# Mutating a nanobody against a PAS domain-containing protein

The target was a PAS domain-containing protein from Oscillospiraceae.

Target sequence: MGDVTMLNQYFKSVIDQDTAPVVICNVNCTILYMNPSAIRRYKADLTGKNLKDCHNQHSNHMIDQVVAWFQQSTAHNIVYTYHKEKDQRDVYMVALRDDCGSLIGFYEKHEYRKAETMKIYDIGGNENA

Starting nanobody, numbered sequentially along the chain: QVKLEESGGGLVQAGGSLRLSCAASERTFTSYATAWFRQAPGAEREFVAVISWTGALTYYADSVKGRFTISRDNAKVTVYLQMNNLKREDTAVYFCAVMEAGFPYTDPEDALYWGQGTQVTVSS

The predicted pose of the binder on its target:
């Protein structure tokens, strides 16, 4: 039997350890949480601000359309929103729902497509051939 | 399509002030963030300051924070850069740009339109 508080710490830690930005918003586009990678990416902790202040008016119109699309069906859960060629980065909006399937918000998901450069198991191990 | 004209540059003594203006030919300018970049001879263009389309968010390079203030007047379709306590290292051509993508708008590759630039020269 797990403590609900303890499980929430695991979820938060998973998000905080992600090297990709995570930005969590409610349905009104208020930023509720930014992981450390998002704070570095956006150069500020924008929690409490509205996501629409971070984008131009055209992008904001599209954000409203995506939120409306998420509200139409519980099968509508992810939209590809942006590609940055310089970073090889894809950005998505992903629906967040309560246990009843009602939309409670969304998050901004980033995926980097560059090849991995970390050595496998790079923990200072000794290599004996 | 959108033409950007910088003005307000010139020669100023160290410690002095200048106010740069970036005026746009089209009202669609007010739907975008506007950034200032600068370029010294032989250097790459570097980010200076940005203001979001509503004016609600601003961001500054560390080298100018506290000395420069960006503002906008959407009725006049203009963005301003107030530069106080100018230093010799502020000498550069200053460019305004209409920015795409999202805040903090610091990458010059995200510029949709550039102005022609205005020279700022800070003498000792």
């Amino acid at each position: 039997m797990g403590d609900v508080t303890m499980l929430n710490q695991y979820f938060k830690s998973v998000i905080d350890q992600d090297t990709a930005p995570v930005v969590i918003c409610n349905v009104n586009c208020t930023i509720l949480y930014m992981n450390p990678s998002a704070i570095r990416r956006y150069k500020a902790d924008l929690t409490g601000k509205n996501l629409k202040d971070c984008h131009n008016q055209h992008s904001n119109h599209m954000i409203d359309q995506v939120v409306a699309w998420f509200q139409q069906s519980t099968a509508h859960n992810i939209v590809y929103t942006y590609h940055k060629e310089k970073d090889q980065r894809d950005v998505y909006m992903v629906a967040l729902r309560d246990d009843c399937g009602s939309l409670i918000g969304f998050y901004e998901k980033h995926e980097y497509r560059k090849a991995e450069t970390m050595k496998i198991y790079d923990i200072g191990g000794n290599e004996n051939a | 399509q959108v033409k950007l004209e910088e003005s307000g540059g010139g020669l100023v003594q160290a410690g002095g002030s200048l106010r740069l203006s970036c005026a746009a030919s089209e009202r669609t300018f007010t739907s975008y963030a506007t950034a200032w970049f600068r370029q010294a001879p032989g250097a790459e263009r570097e980010f200076v300051a940005v203001i979001s389309w509503t004016g609600a968010l601003t961001y500054y390079a560390d080298s100018v924070k506290g000395r420069f203030t960006i503002s906008r007047d959407n009725a006049k379709v203009t963005v301003y850069l107030q530069m106080n306590n100018l230093k010799r290292e502020d000498t550069a051509v200053y460019f305004c740009a209409v920015m795409e993508a999202g805040f903090p708008y610091t990458d010059p590759e995200d510029a949709l339109y550039w102005g022609q630039g205005t020279q700022v020269t800070v003498s000792s």

Every structure and every effect on binding described here was computed rather than measured.

## Mutant 1: Thr54→Ser

In the nanobody's CDR2, Thr54 only grazed the target's Asp53. With serine in its place, the mutant ranked higher and became the parent for further mutation. Ser54 hydrogen-bonded to that aspartate and nanobody Ala56 settled against it, although nanobody Ser31 lost a hydrogen bond to target Gln57. Removing threonine's methyl group probably let the hydroxyl approach the carboxylate at a better angle.

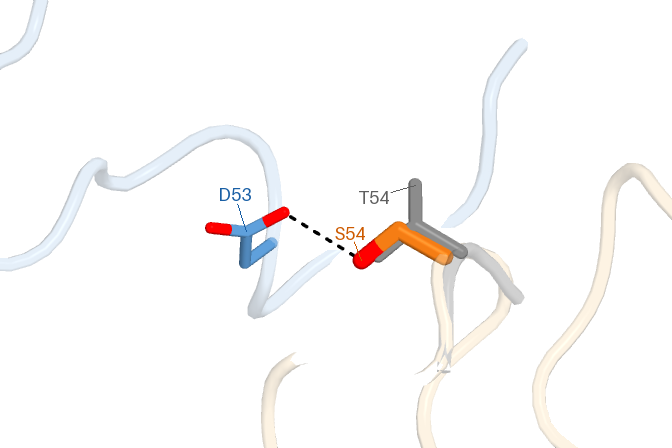
Thr54→Ser, with the old side chain in gray, the new one in orange and the target's Asp53 in blue. Each close-up shows one of several predicted models, with close polar atoms joined by dashes; the description keeps to bonds found in a majority of the models.

## Mutant 2: Leu57→Asn

Leu57 in CDR2, which lay against target Lys49, Asp53 and Cys54, was changed to asparagine. This mutant ranked far lower, and the parent was kept. Asn57 made only faint contact with target Lys49 and Asp53. Because the two side chains are similar in size, the loss of a nonpolar surface was the likely cause.

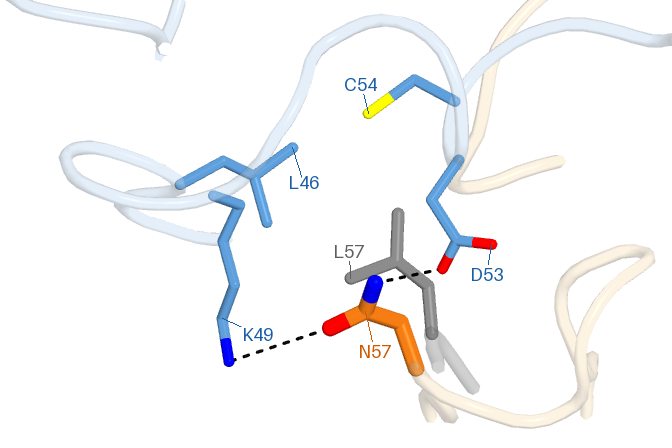
Leu57→Asn beside target Leu46, Lys49, Asp53 and Cys54.

## Mutant 3: Pro104→His and Tyr105→Phe

In CDR3, Pro104 rested on target Tyr42 and Lys43, while Tyr105 hydrogen-bonded to the backbone of target Cys54. The double mutant ranked lower and was dropped. His104 kept only the tyrosine contact, and Phe105, lacking a hydroxyl, merely brushed target Arg41, Tyr82 and Arg89. Nanobody Asp107 also lost its salt bridge to target Lys84. Removing the rigid proline may have loosened the loop, but neither mutation was tested alone.

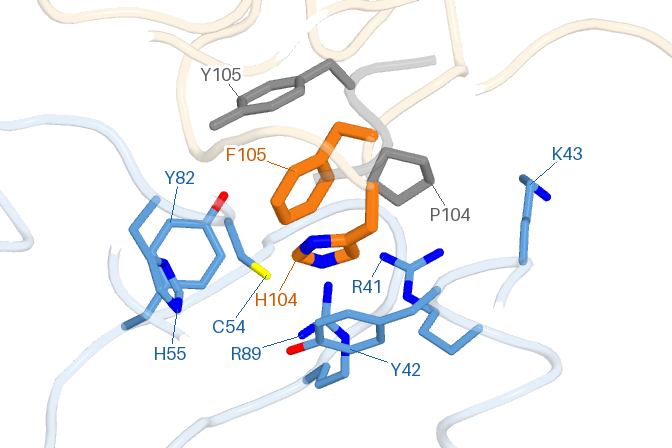
Pro104→His and Tyr105→Phe among target residues including Tyr42, Lys43, Cys54 and Tyr82.

## Mutant 4: Phe103→Trp and Tyr105→Phe

Phe103 in CDR3 packed against target Leu46 and Cys54 and shared a main-chain hydrogen bond with the cysteine, whose backbone also bonded to nanobody Tyr105. Changing both aromatic residues gave a mutant that ranked higher and replaced the parent.

Trp103 retained both cysteine contacts, now leaned on target Tyr42 and hydrogen-bonded to that tyrosine's backbone. Phe105 lay against target Cys54. Tryptophan's ring NH, a donor that phenylalanine lacks, plausibly helped, although its contribution was not separated from that of Phe105.

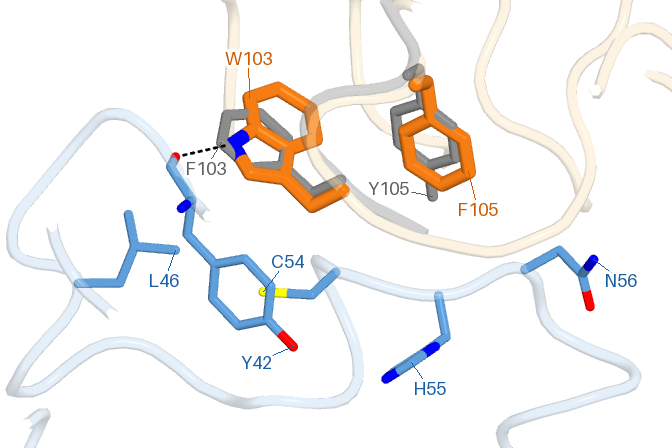
Phe103→Trp and Tyr105→Phe with target Tyr42, Leu46, Cys54, His55 and Asn56.

## Mutant 5: Ser54→Trp and Asp107→Phe

Ser54 in CDR2 hydrogen-bonded to target Asp53, and Asp107 in CDR3 formed salt bridges with target Lys84 and Lys86. With aromatic rings at both positions, the mutant ranked far lower and was discarded. It could not be placed reliably on the target, so there were no new contacts to interpret. Lost polar partners or added bulk could have been responsible.

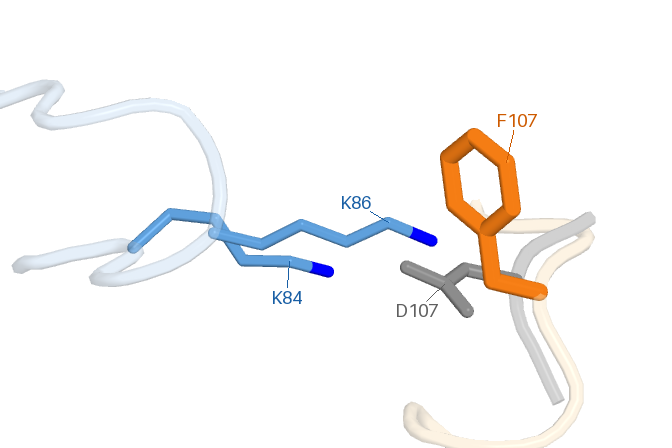
Asp107→Phe, laid onto the parent's pose, near target Lys84 and Lys86.

## Mutant 6: Trp53→His and Asp110→Glu

Trp53 in CDR2 hydrogen-bonded to the backbone of target Lys52 and leaned on target Gln57, while Asp110 in CDR3 paired with target Lys84. The parent stayed, as this mutant ranked lower. His53 reproduced both tryptophan contacts, and Glu110 kept the salt bridge while adding packing against the same lysine. The contacts therefore did not explain the decline.

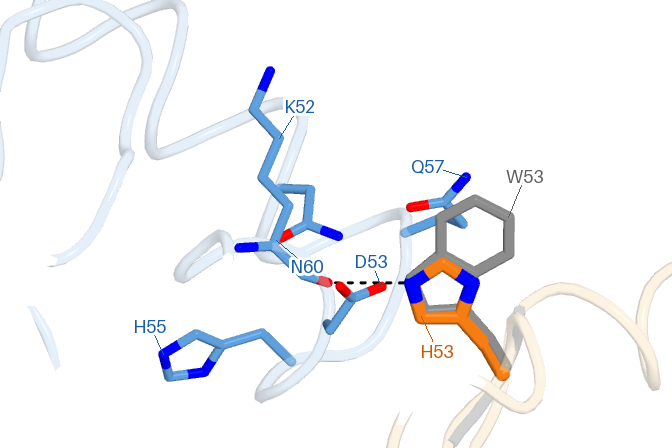
Trp53→His with target Lys52, Asp53, His55, Gln57 and Asn60.

## Mutant 7: Leu57→Met and Glu109→Arg

The parent's Leu57 sat against target Asp53 and Cys54, and Glu109 in CDR3 just reached target Lys86. Together the mutations ranked lower, and neither was kept. Met57 preserved the packing and extended it to target Leu46, but Arg109 put a positive charge near target Lys86. Nanobody Asp107 also lost its salt bridge to target Lys84. Repulsion seemed the likelier cause, though a cost from methionine could not be excluded.

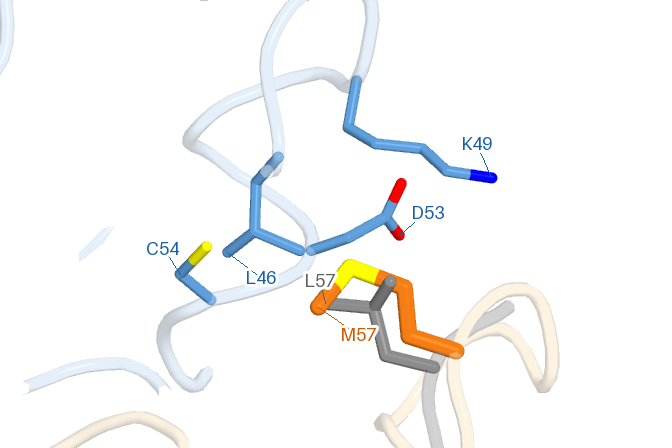
Leu57→Met beside target Leu46, Lys49, Asp53 and Cys54.

## Mutant 8: Leu57→Asn

Asparagine again replaced Leu57, which touched target Asp53 and Cys54, this time in the parent carrying Trp103 and Phe105. The mutant ranked far lower and was set aside. Asn57 formed a hydrogen bond to target Lys49 but gave up leucine's packing. A lysine can be well solvated by water, so the new bond probably offered little compensation.

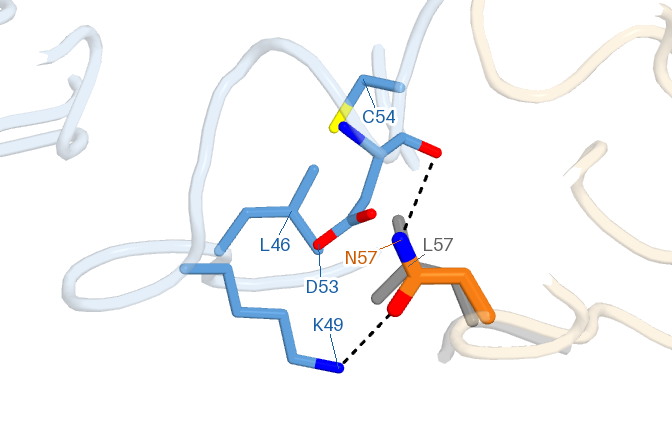
Leu57→Asn with target Leu46, Lys49, Asp53 and Cys54.

## Mutant 9: Tyr59→Gln

Tyr59 in CDR2 lay along target Lys43. Glutamine at this position ranked far lower, leaving the parent unchanged. Gln59 hydrogen-bonded to the lysine's backbone instead of packing against the residue. An aromatic ring offers a broad face to lysine's long hydrocarbon chain, and a flexible amide apparently could not replace it.

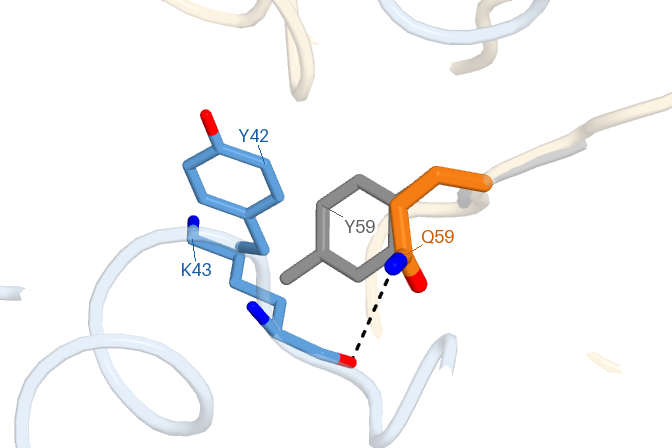
Tyr59→Gln next to target Tyr42 and Lys43.

## Mutant 10: Glu100→Asp

Glu100 in CDR3, then in light contact with target Asn56, was shortened to aspartate. The mutant ranked about level with the parent, which was retained. Asp100 touched the same asparagine just as lightly. With the charge preserved and little contact at stake, side-chain length seemed unimportant in this parent.

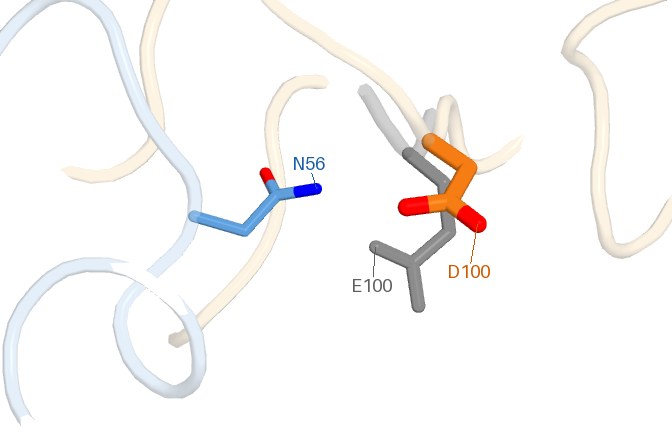
Glu100→Asp near target Asn56.

## Mutant 11: Ser31→Gln, Thr34→Val and Ala101→Gly

In CDR1, Ser31 packed against target Gln57 and shared a main-chain hydrogen bond with it, whereas Thr34 had no lasting target contact. Ala101 in CDR3 rested on target Tyr82. The triple mutant ranked higher and was carried forward as the parent.

Gln31 kept serine's contacts, Val34 still did not engage the target, and Gly101 only skimmed target His55 and Tyr82. Elsewhere, nanobody Leu57 gained packing against target Leu46. These contacts did not clearly account for the gain. The loops may have settled differently, but no single mutation could be credited.

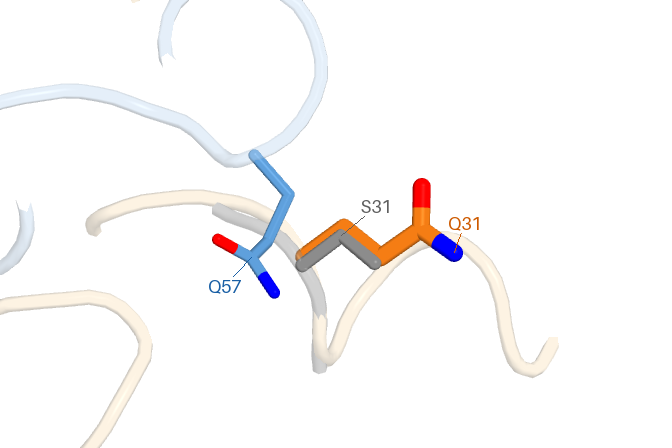
Ser31→Gln beside target Gln57.

## Mutant 12: Tyr59→Pro and Pro104→Leu

Nanobody Tyr59 and Pro104 both pressed against target Lys43. Replacing them produced a mutant that ranked far lower and went no further. The pose shifted, Pro59 scarcely reached the lysine, and Leu104 formed a main-chain hydrogen bond with target Cys54. Nanobody Trp103 lost its bonds to the backbones of target Tyr42 and Cys54. Removing the packing around the lysine probably helped dislodge CDR3, although proline could also have distorted CDR2.

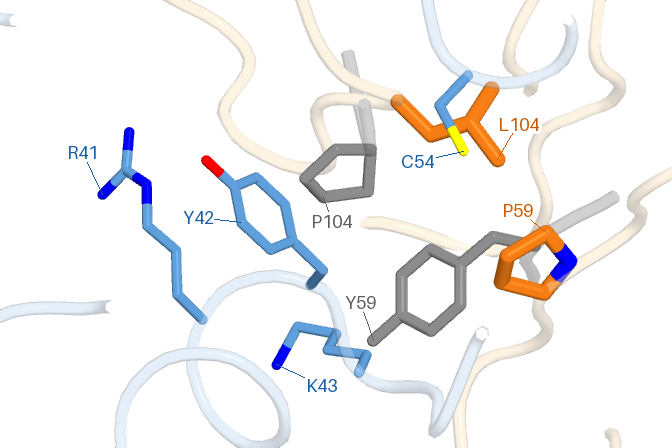
Pro104→Leu and Tyr59→Pro with target Arg41, Tyr42, Lys43 and Cys54.

## Mutant 13: Trp103→Gln

Trp103 in CDR3 lay against target Tyr42 and Cys54 and hydrogen-bonded to the backbone of each. The glutamine mutant ranked far lower, so tryptophan stayed. Gln103 still touched both residues and kept the main-chain bond to the cysteine, but the bond to the tyrosine was gone. This single mutation suggested that the indole mattered, through its well-placed NH, its broad surface or both.

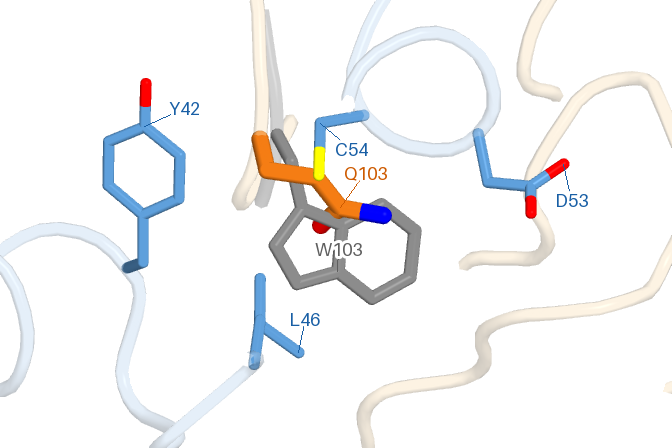
Trp103→Gln among target Tyr42, Leu46, Asp53 and Cys54.

## Mutant 14: Ser52→Tyr, Trp53→Asn and Ala56→Arg

Within CDR2, Ser52 grazed target Asp53 and Ala56 packed against it, while Trp53 engaged the target's Lys52 backbone and Gln57. This combination ranked far lower and was not adopted. No dependable model of the complex emerged. Two large side chains may have crowded the target's aspartate just as the tryptophan ring was lost, outweighing any attraction offered by arginine.

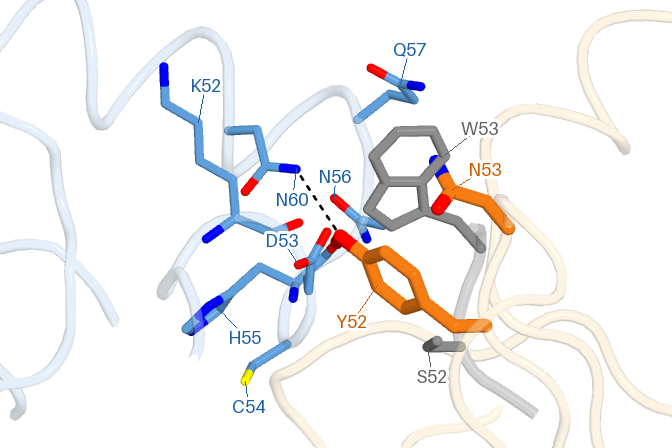
Ser52→Tyr and Trp53→Asn with target residues including Lys52, Asp53 and Gln57.

## Mutant 15: Leu57→Ser and Gly101→Gln

The parent's Leu57 covered target Leu46, Asp53 and Cys54, and its Gly101 lightly touched target His55 and Tyr82. Ranking far lower, the double mutant left the parent in place. Ser57 hydrogen-bonded to target Asp53, and Gln101 both bonded to and packed against target Tyr82. However, the leucine packing disappeared, as did the bond from nanobody Trp103 to target Tyr42. As with asparagine at position 57, new polar contacts seemed a poor exchange for nonpolar ones, though Gln101 may have shared the blame.

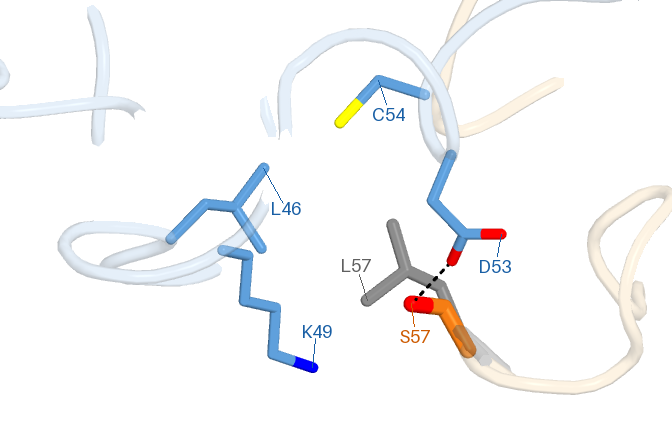
Leu57→Ser beside target Leu46, Lys49, Asp53 and Cys54.

## Mutant 16: Tyr32→Leu, Trp53→Ser and Met99→Ser

Tyr32 in CDR1 rested on target Asn56, to which the backbone of Met99 in CDR3 hydrogen-bonded. Nanobody Trp53 contacted target Lys52 and Gln57. The mutant ranked far lower and was rejected. None of the new residues held a steady contact, and nanobody Ala33 and the Glu100 side chain lost their bonds to target Asn56, although the Glu100 backbone gained one. Shrinking all three side chains likely stripped support from this part of the interface.

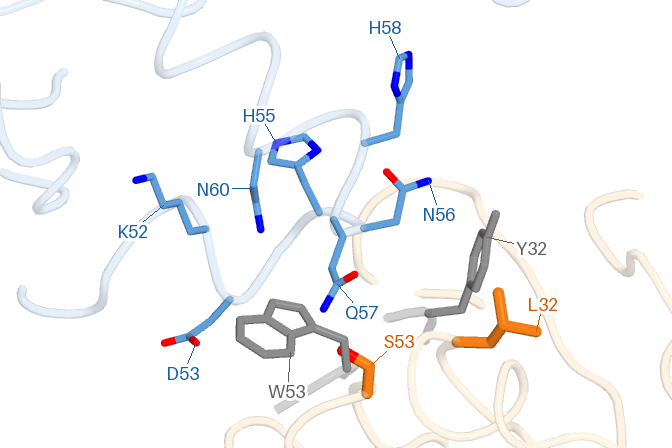
Trp53→Ser and Tyr32→Leu with target residues including Lys52, Asn56 and Gln57.

## Mutant 17: Tyr32→Pro, Gly102→Ile and Trp103→Phe

Nanobody Tyr32 lay against target Asn56. In CDR3, Gly102 brushed target Cys54 and His55, and Trp103 engaged target Tyr42 and Cys54. With all three mutated, the design ranked far lower, and the parent stood. Its position on the target was too uncertain to assign contacts. Earlier parents had accommodated Phe103, so backbone strain from proline or crowding by isoleucine probably contributed.

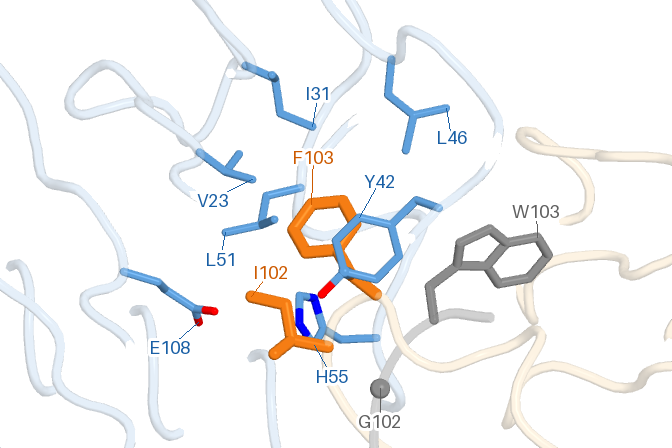
Trp103→Phe and Gly102→Ile with target residues including Tyr42, Leu46 and His55.

## The resulting design and what the target favored

Mutant 11 was the best design overall. It carried Ser31→Gln, Thr34→Val, Thr54→Ser, Ala101→Gly, Phe103→Trp and Tyr105→Phe, ranked far higher than the starting nanobody and had a confidently predicted interface.

Final sequence: QVKLEESGGGLVQAGGSLRLSCAASERTFTQYAVAWFRQAPGAEREFVAVISWSGALTYYADSVKGRFTISRDNAKVTVYLQMNNLKREDTAVYFCAVMEGGWPFTDPEDALYWGQGTQVTVSS

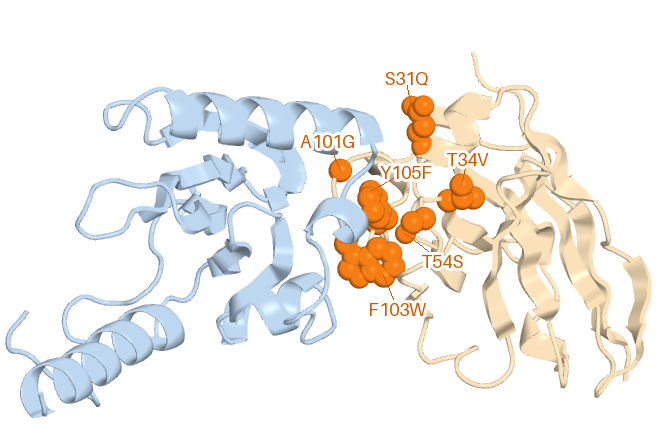
The final complex, with the target in pale blue, the nanobody in pale orange and side chains that differ from the start as orange spheres.

The predictions favored aromatic and nonpolar side chains over the target's Tyr42, Lys43, Leu46 and Cys54. Single mutations gave the clearest support to nanobody Trp103, which combined a broad ring with a hydrogen-bond donor, and to Leu57 and Tyr59, which supplied packing. Nanobody Pro104 and Phe105 completed this patch.

Around it, the predictions favored a small hydroxyl side chain, nanobody Ser54, facing target Asp53. Combined mutations gave less direct support for keeping nanobody Trp53 against target Gln57, nanobody Tyr32 against target Asn56, and the nanobody's acidic Asp107 and Asp110 opposite the target's Lys84 and Lys86 patch.

Mutants that brought positive charge toward those lysines, or bulk into the small CDR2 positions around target Asp53, ranked lower or far lower, though always alongside other changes. The clearest thing to avoid was a polar replacement at nanobody position 57, 59 or 103, which weakened predicted binding even where it formed a new hydrogen bond.